The target is the tail fiber assembly protein from Erwinia rhapontici.

Target sequence: MIIYVSTHDYRSYGFSPDLWEGAVIPVEVPEEFSGGNMTYDPGADTWIVDVPAKWDYVGEANSKKQELTALFWSETENWRLDLQLGDISEADSDSLKLWVAWRKAVEAIDTSTASEETPVEFPAPPAS

Starting minibinder: QSYLEMFLQEVPGIDPRKNEEFFKRVFFNFLKTIIKDKKEARRIMEETVEEAKREGKLPIYPFQ

The two are predicted to dock like this:
């Protein structure tokens, strides 16, 4: 059967010729051809398995770090005010200390090393 | 059979390393081959893509 391969990238293809901007070439493929993770090589007339897509592990880890930092400030706001006013209970002071230790652990995590093999994980916030 | 399922059968070569805008453009081009009214084809494309995103079925990696 015939598949139409875009010459822009040799990775965009389908059974209809009109889906892609620019030139397409017809390529004969077996009936069991599944495609998907393969790129056509017109020089060798063969299909090459794609290099695995790079996920932005660093960007995702940085986003999570910012989210958890914001959670610290929002969850501890009243306790921090009470501390400033000298009107914090012992229980609330103990909770605040746990949250401060947790925030310091979050901030210390190096997100620049995030990868598929070494995912960055953050500690859970203290229990309410 | 949904329009998304029909599309994925016709287009095995949709690169998940591309972005959502690329997917929507190609999917719209596909829908125009079976839906005469361009405005209706675009509406169906937009609705189908948003539903696929909610269900985690869009074949595009979440980050580039």
């Amino acid at each position: 059967m015939i598949i139409y391969v875009s010459t822009h990238d040799y990775r965009s293809y389908g059974f209809s010729p009109d889906l892609w901007e620019g030139a397409v070439i017809p390529v004969e493929v077996p009936e069991e051809f599944s495609g998907g993770n393969m790129t056509y090589d017109p020089g060798a007339d063969t299909w090459i398995v794609d290099v695995p897509a790079k996920w932005d592990y660093v960007g995702e880890a940085n986003s999570k770090k910012q989210e958890l930092t914001a959670l610290f400030w929002s969850e501890t706001e009243n306790w921090r005010l009470d501390l400033q006013l000298g009107d914090i209970s012992e229980a609330d002071s103990d909770s605040l200390k746990l949250w401060v230790a947790w925030r310091k652990a979050v901030e210390a995590i190096d997100t620049s090393t995030a990868s598929e093999e070494t995912p960055v994980e953050f500690p859970a916030p203290p229990a309410s | 059979q949904s329009y998304l399922e029909m599309f994925l059968q016709e287009v095995p070569g949709i690169d998940p390393r591309k972005n959502e805008e690329f997917f929507k453009r190609v999917f719209f081009n596909f829908l125009k081959t079976i839906i005469k009214d361009k405005k209706e084809a675009r509406r169906i494309m937009e609705e189908t893509v948003e539903e696929a995103k909610r269900e985690g079925k869009l074949p595009i990696y979440p980050f580039q």

All structures and binding effects here, however reasonable they look, are computed and have not been measured.

## Mutant 1

The binder edits Gln9Met, Asp15Glu and Pro62Tyr together score about level with the starting design. Met9 only grazes target Phe15, as glutamine did. Glu15 gives up aspartate's contact with target Arg11, and Tyr62 rests against target Ala53, whereas proline met target Trp55. The binder shifts and its Lys18 loses a salt bridge to target Asp9, though new contacts elsewhere may compensate. The start remains the working design.

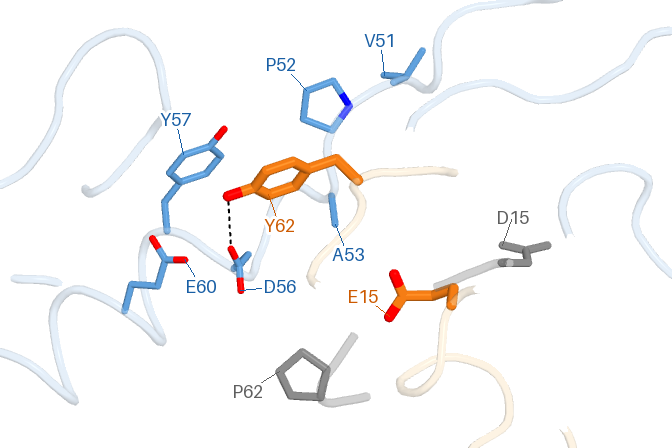
Pro62Tyr and Asp15Glu, with the old binder overlaid on the new pose, showing old side chains in gray, new ones in orange and target residues, including Ala53 and Tyr57, in blue. Throughout, dashed lines are the polar contacts of just the one model drawn; a bond that most other predictions lack is treated as absent in the text.

## Mutant 2

Asn29Phe, Pro62Ile and Gln64Tyr come out behind in the prediction. In the binder's second helix, Asn29 both touches target Leu19 and hydrogen-bonds to its backbone; phenylalanine can only keep the touch. In the tail, Ile62 loses target Trp55 and Tyr64 merely brushes target Asn37. The missing hydrogen bond is a plausible cost, but the edits cannot be judged separately.

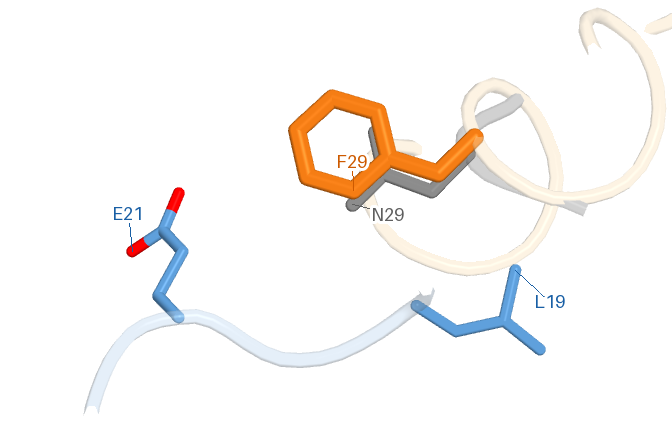
Asn29Phe beside target Leu19 and Glu21.

## Mutant 3

Val26Met is disfavored by the calculation. Also in the second helix, methionine keeps valine's contact with target Trp20 and reaches target Glu21, but binder Asn29 no longer nestles against target Leu19. The longer side chain may disturb its neighbor's fit.

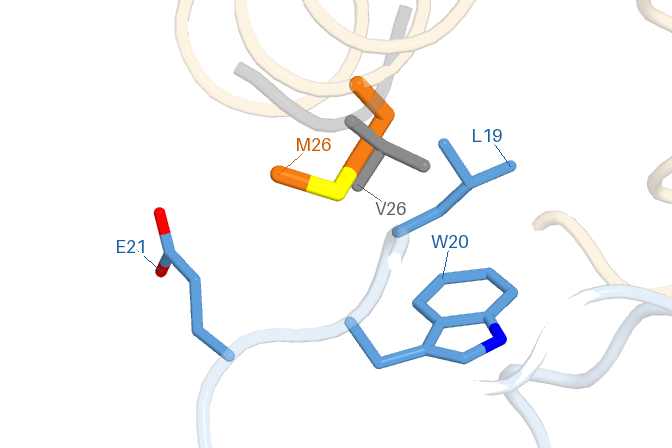
Val26Met with target Leu19, Trp20 and Glu21.

## Mutant 4

Pro12Asn scores below the working design. This loop proline lies against target Ile3, Tyr13 and Phe15 and makes a backbone hydrogen bond with target Gly36. Asparagine engages only target Tyr13, taking over a backbone pairing from binder Gly13 as the binder moves. Its hydrogen bonds apparently cannot replace a rigid, nonpolar ring among hydrophobic neighbors.

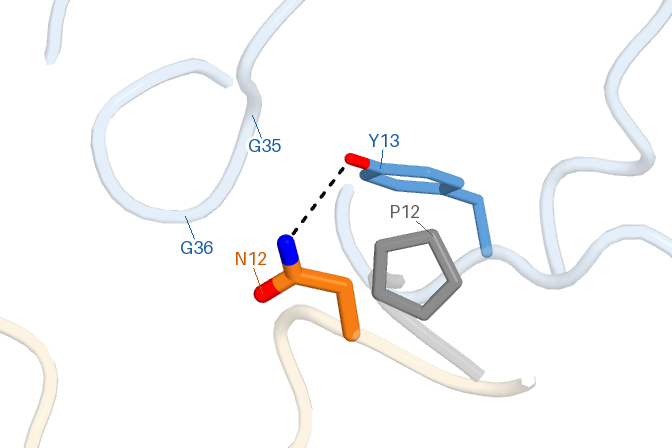
Pro12Asn near target Tyr13 and Gly36, with the old binder overlaid on the new pose.

## Mutant 5

With Pro62Ser, the prediction is essentially unchanged. Serine drops the tail's contact with target Trp55 and finds no replacement, which suggests that this contact contributes little. The working design keeps proline.

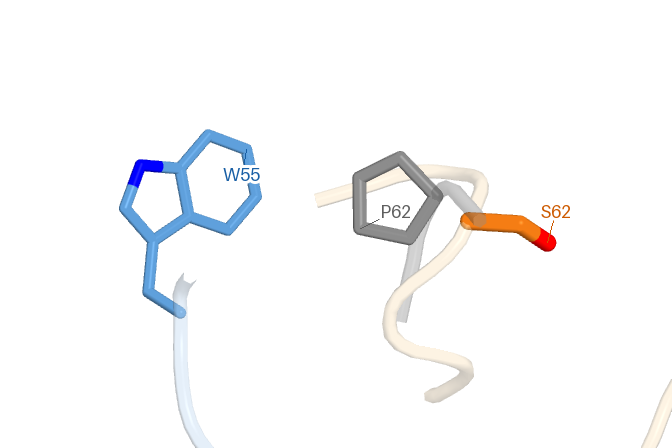
Pro62Ser near target Trp55.

## Mutant 6

Lys39Glu ties with the working design by the score and is not kept. Neither side chain, on the binder's third helix, has a lasting contact with the target, which probably explains why reversing the charge is tolerated.

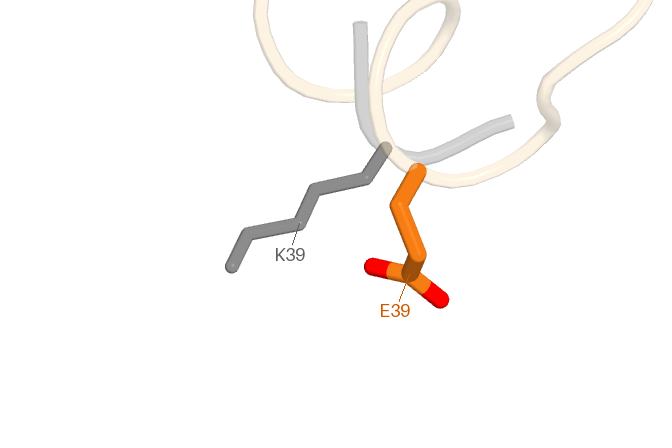
Lys39Glu, with no target residue near enough to draw.

## Mutant 7

Phe30Ile is inferior by the score. Isoleucine sits more firmly against target Leu19 than phenylalanine did, yet the binder repositions and its Lys18 loses the salt bridge to target Asp9. A local gain in the second helix may be paid for elsewhere.

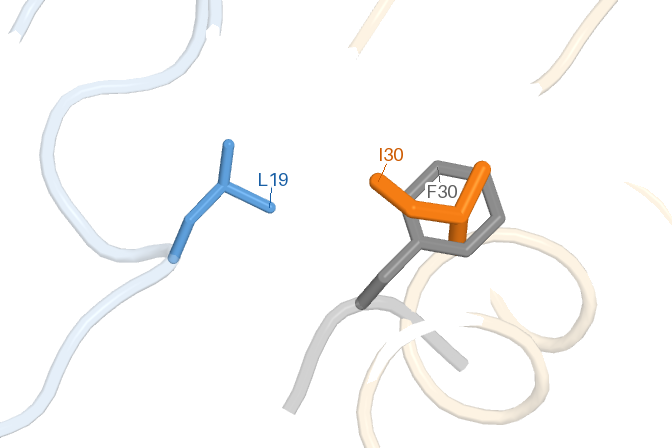
Phe30Ile beside target Leu19.

## Mutant 8

Lys18Arg comes out ahead in the prediction. Arginine preserves this loop position's salt bridge to target Asp9 and also leans on target His8. Its broad, flat guanidinium group probably suits a spot that offers both a negative charge and a ring. Nearby, binder Ile14 gains a backbone hydrogen bond to target Arg11 and contact with target Trp20. This mutant becomes the working design.

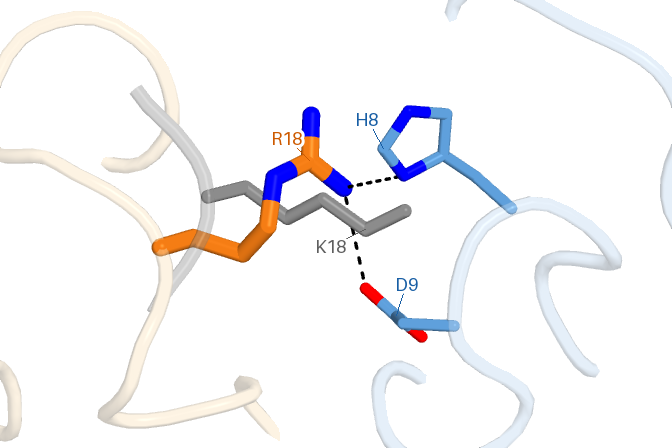
Lys18Arg with target His8 and Asp9.

## Mutant 9

The calculation disfavors Asn29His. Histidine still touches target Leu19, but trades the hydrogen bond to that residue's backbone for one to target Glu21. The binder moves, separating its Ile14 from target Trp20 and its Arg18 from target His8. As with the earlier phenylalanine, a ring seems a poor substitute for asparagine's small amide.

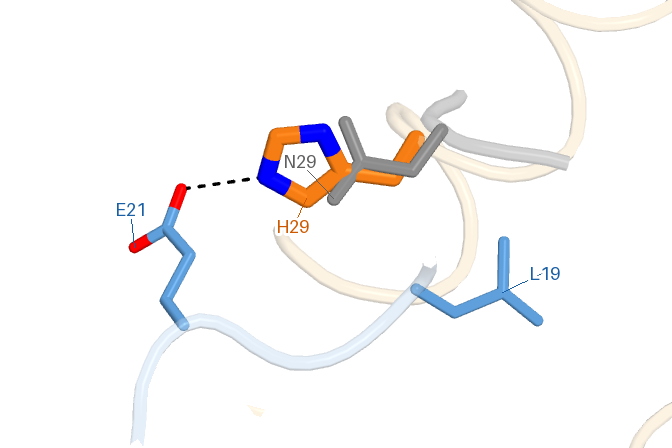
Asn29His with target Leu19 and Glu21.

## Mutant 10

Val11Phe, Pro16Leu and Tyr61Ile score far below the working design. Phe11 spreads beyond valine's partner, target Trp20, to target Ser16 and Leu19. Leu16 loses proline's contact with target Arg11, and Ile61 loses tyrosine's with target Trp55. Binder Pro12 also leaves target Ile3 and Tyr13. Extra bulk or lost rigidity could be displacing the loop, though no single edit can be blamed.

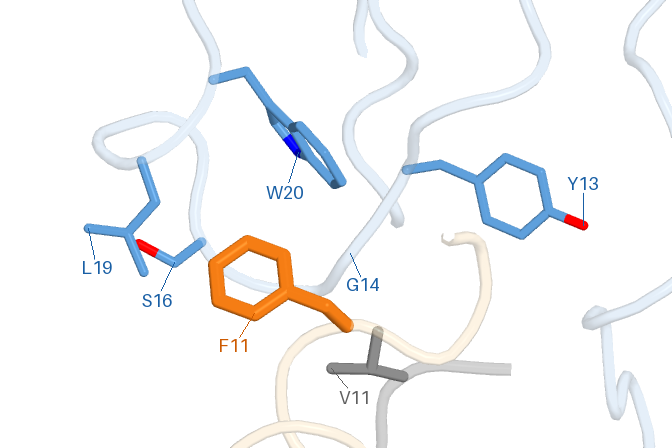
Val11Phe among target Ser16, Leu19 and Trp20.

## Mutant 11

Ile14Met falls behind in the prediction. Both loop residues touch target Trp20 and hydrogen-bond through their backbone to target Arg11, so their own contacts do not explain the result. The binder does settle differently, with its Phe22 leaving target Ser12.

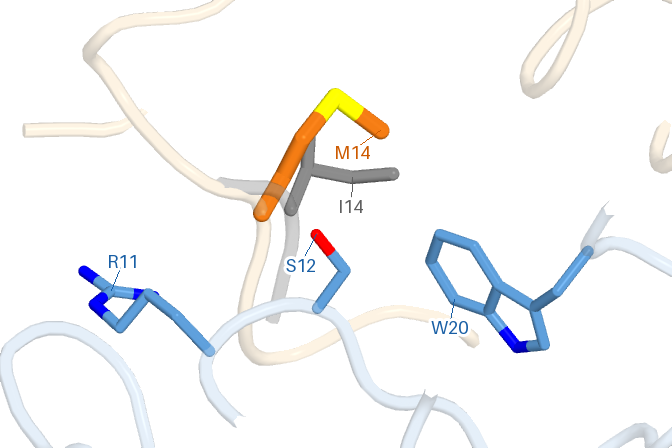
Ile14Met with target Arg11, Ser12 and Trp20.

## Mutant 12

Gly13Arg, Asn19Asp and Phe28His are together superior by the score. Arg13 retains glycine's backbone pairing with target Tyr13, while its long side chain lies along target Arg11, Tyr13 and Gly36. It hydrogen-bonds to the backbone of target Gly36 and forms a salt bridge with target Asp50, which may offset the nearby positive charge of target Arg11. Binder Asp19 adds a hydrogen bond to target His8 where asparagine had no stable partner, and position 28 has none before or after.

Binder Pro12 loses target Ile3 and Gly36 in the adjustment. Arg13 looks important, but the gain belongs to the set, and all three edits enter the working design.

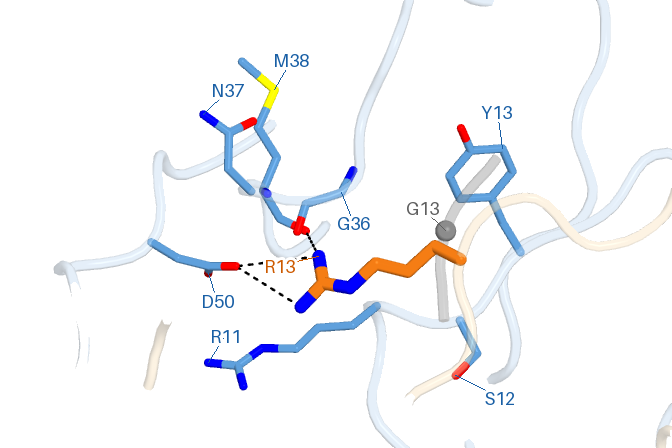
Gly13Arg among target Arg11, Tyr13, Gly36 and Asp50.

## Mutant 13

Val11Ile, Arg17Leu and Gln64Trp prove inferior by the score. Ile11 adds target Leu19 to its contact with target Trp20, and Leu17 moves from target Trp55 to target Ser63 and Gln66. Gln64, by now hydrogen-bonded through its backbone to target Arg11 and Val51, becomes a tryptophan that only skims target Asn37. Binder Arg13 also loses its salt bridge to target Asp50. These losses seem to outweigh the new contacts.

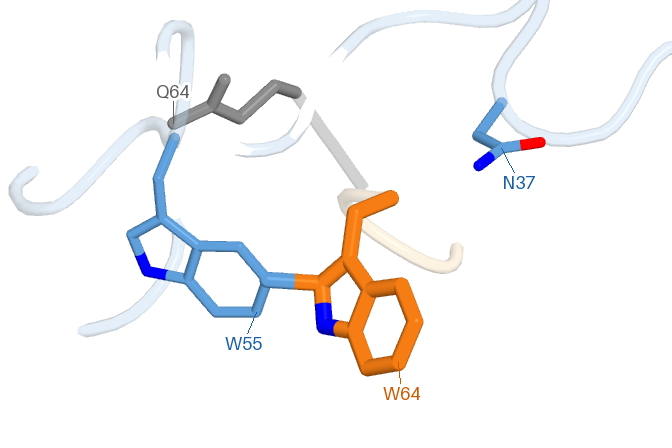
Gln64Trp near target Asn37 and Trp55, with the old binder overlaid on the new pose.

## Mutant 14

Arg13His is strongly disfavored by the calculation. The binder can no longer be placed reliably, so there are no new contacts to interpret. Histidine is shorter and mostly uncharged, and probably cannot reproduce arginine's links to target Gly36 and Asp50. Since glycine was tolerated earlier, the ring itself may also fit badly.

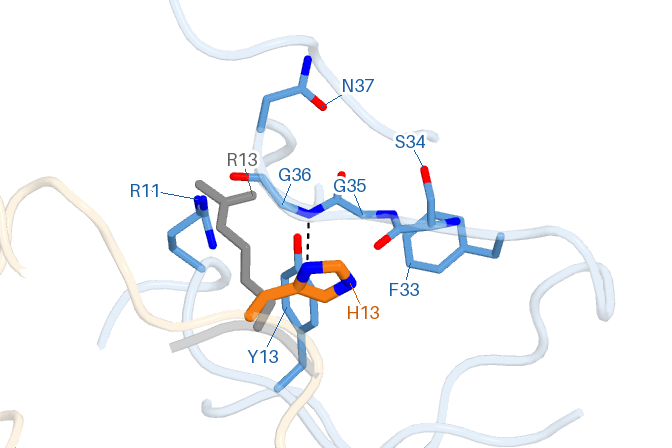
Arg13His near target Arg11, Tyr13 and Gly36.

## Mutant 15

Phe22Glu scores below the working design. From the second helix, phenylalanine contacts target His8 and Trp20. Glutamate stays against target His8 and hydrogen-bonds to it and to target Ser6, but abandons the tryptophan, while binder Val26 loses target Leu19. Nonpolar cover appears more valuable here than added hydrogen bonds.

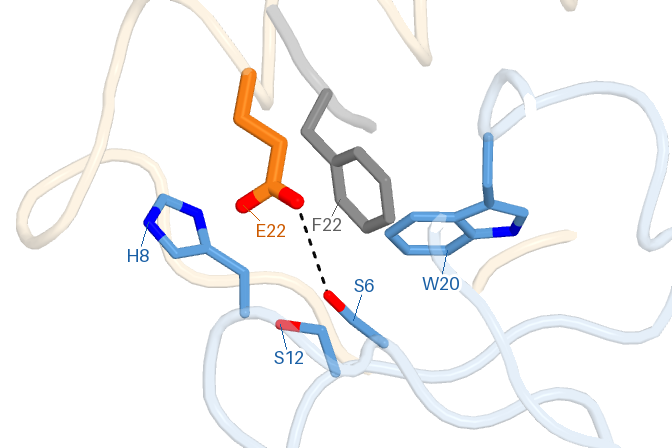
Phe22Glu with target Ser6, His8 and Trp20.

## Mutant 16

Pro12Leu, Arg13Asp and Val26Phe come out far behind in the prediction, and the binder's placement is too uncertain to read. The edits remove the proline against target Tyr13 and Phe15, put a negative charge where arginine paired with target Asp50, and enlarge the valine beside target Leu19 and Trp20. Each position has already proved sensitive alone, so any could contribute.

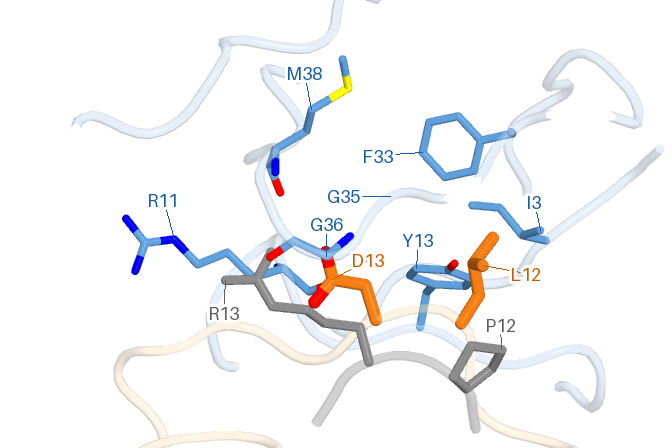
Arg13Asp and Pro12Leu, laid onto the earlier design's pose, near target Ile3, Arg11, Tyr13 and Gly36.

## The final design

The best design is mutant 12, carrying Gly13Arg, Lys18Arg, Asn19Asp and Phe28His. It scores far above the start, and its interface is predicted with confidence.

Final sequence: QSYLEMFLQEVPRIDPRRDEEFFKRVFHNFLKTIIKDKKEARRIMEETVEEAKREGKLPIYPFQ

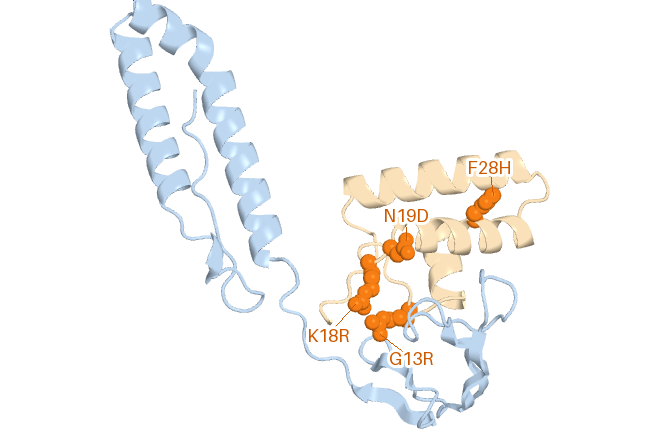
The whole final complex, with the target pale blue, the binder pale orange and side chains that differ from the start as orange spheres.

## What this target wants

The predictions favor a binder loop that pairs backbone to backbone with target Tyr13 and Phe15, through binder Arg13 and Glu10. They prefer rigid, nonpolar proline at binder position 12, against those same aromatic rings, and a long, positive arginine at 13, reaching target Gly36 and Asp50. Arginine also beats lysine at binder position 18, although its contacts with target His8 and Asp9 do not persist in the final model, where binder Asp19 hydrogen-bonds to that histidine.

Around target Leu19 and Trp20, the calculation favors compact valines at binder positions 11 and 26, aromatic Phe22, and Asn29 bonding to the leucine's backbone. Binder Ile14 and Phe30 are also worth keeping. The binder's tail adds backbone bonds to target Arg11, Val51 and Ala53, but tolerates serine at 62, and binder position 39 accepts either charge.

The predictions argue against polar replacements for binder Pro12 or Phe22, histidine at 13, rings at 29 and extra bulk at 26. An added contact is expected to help only if the neighboring ones survive it.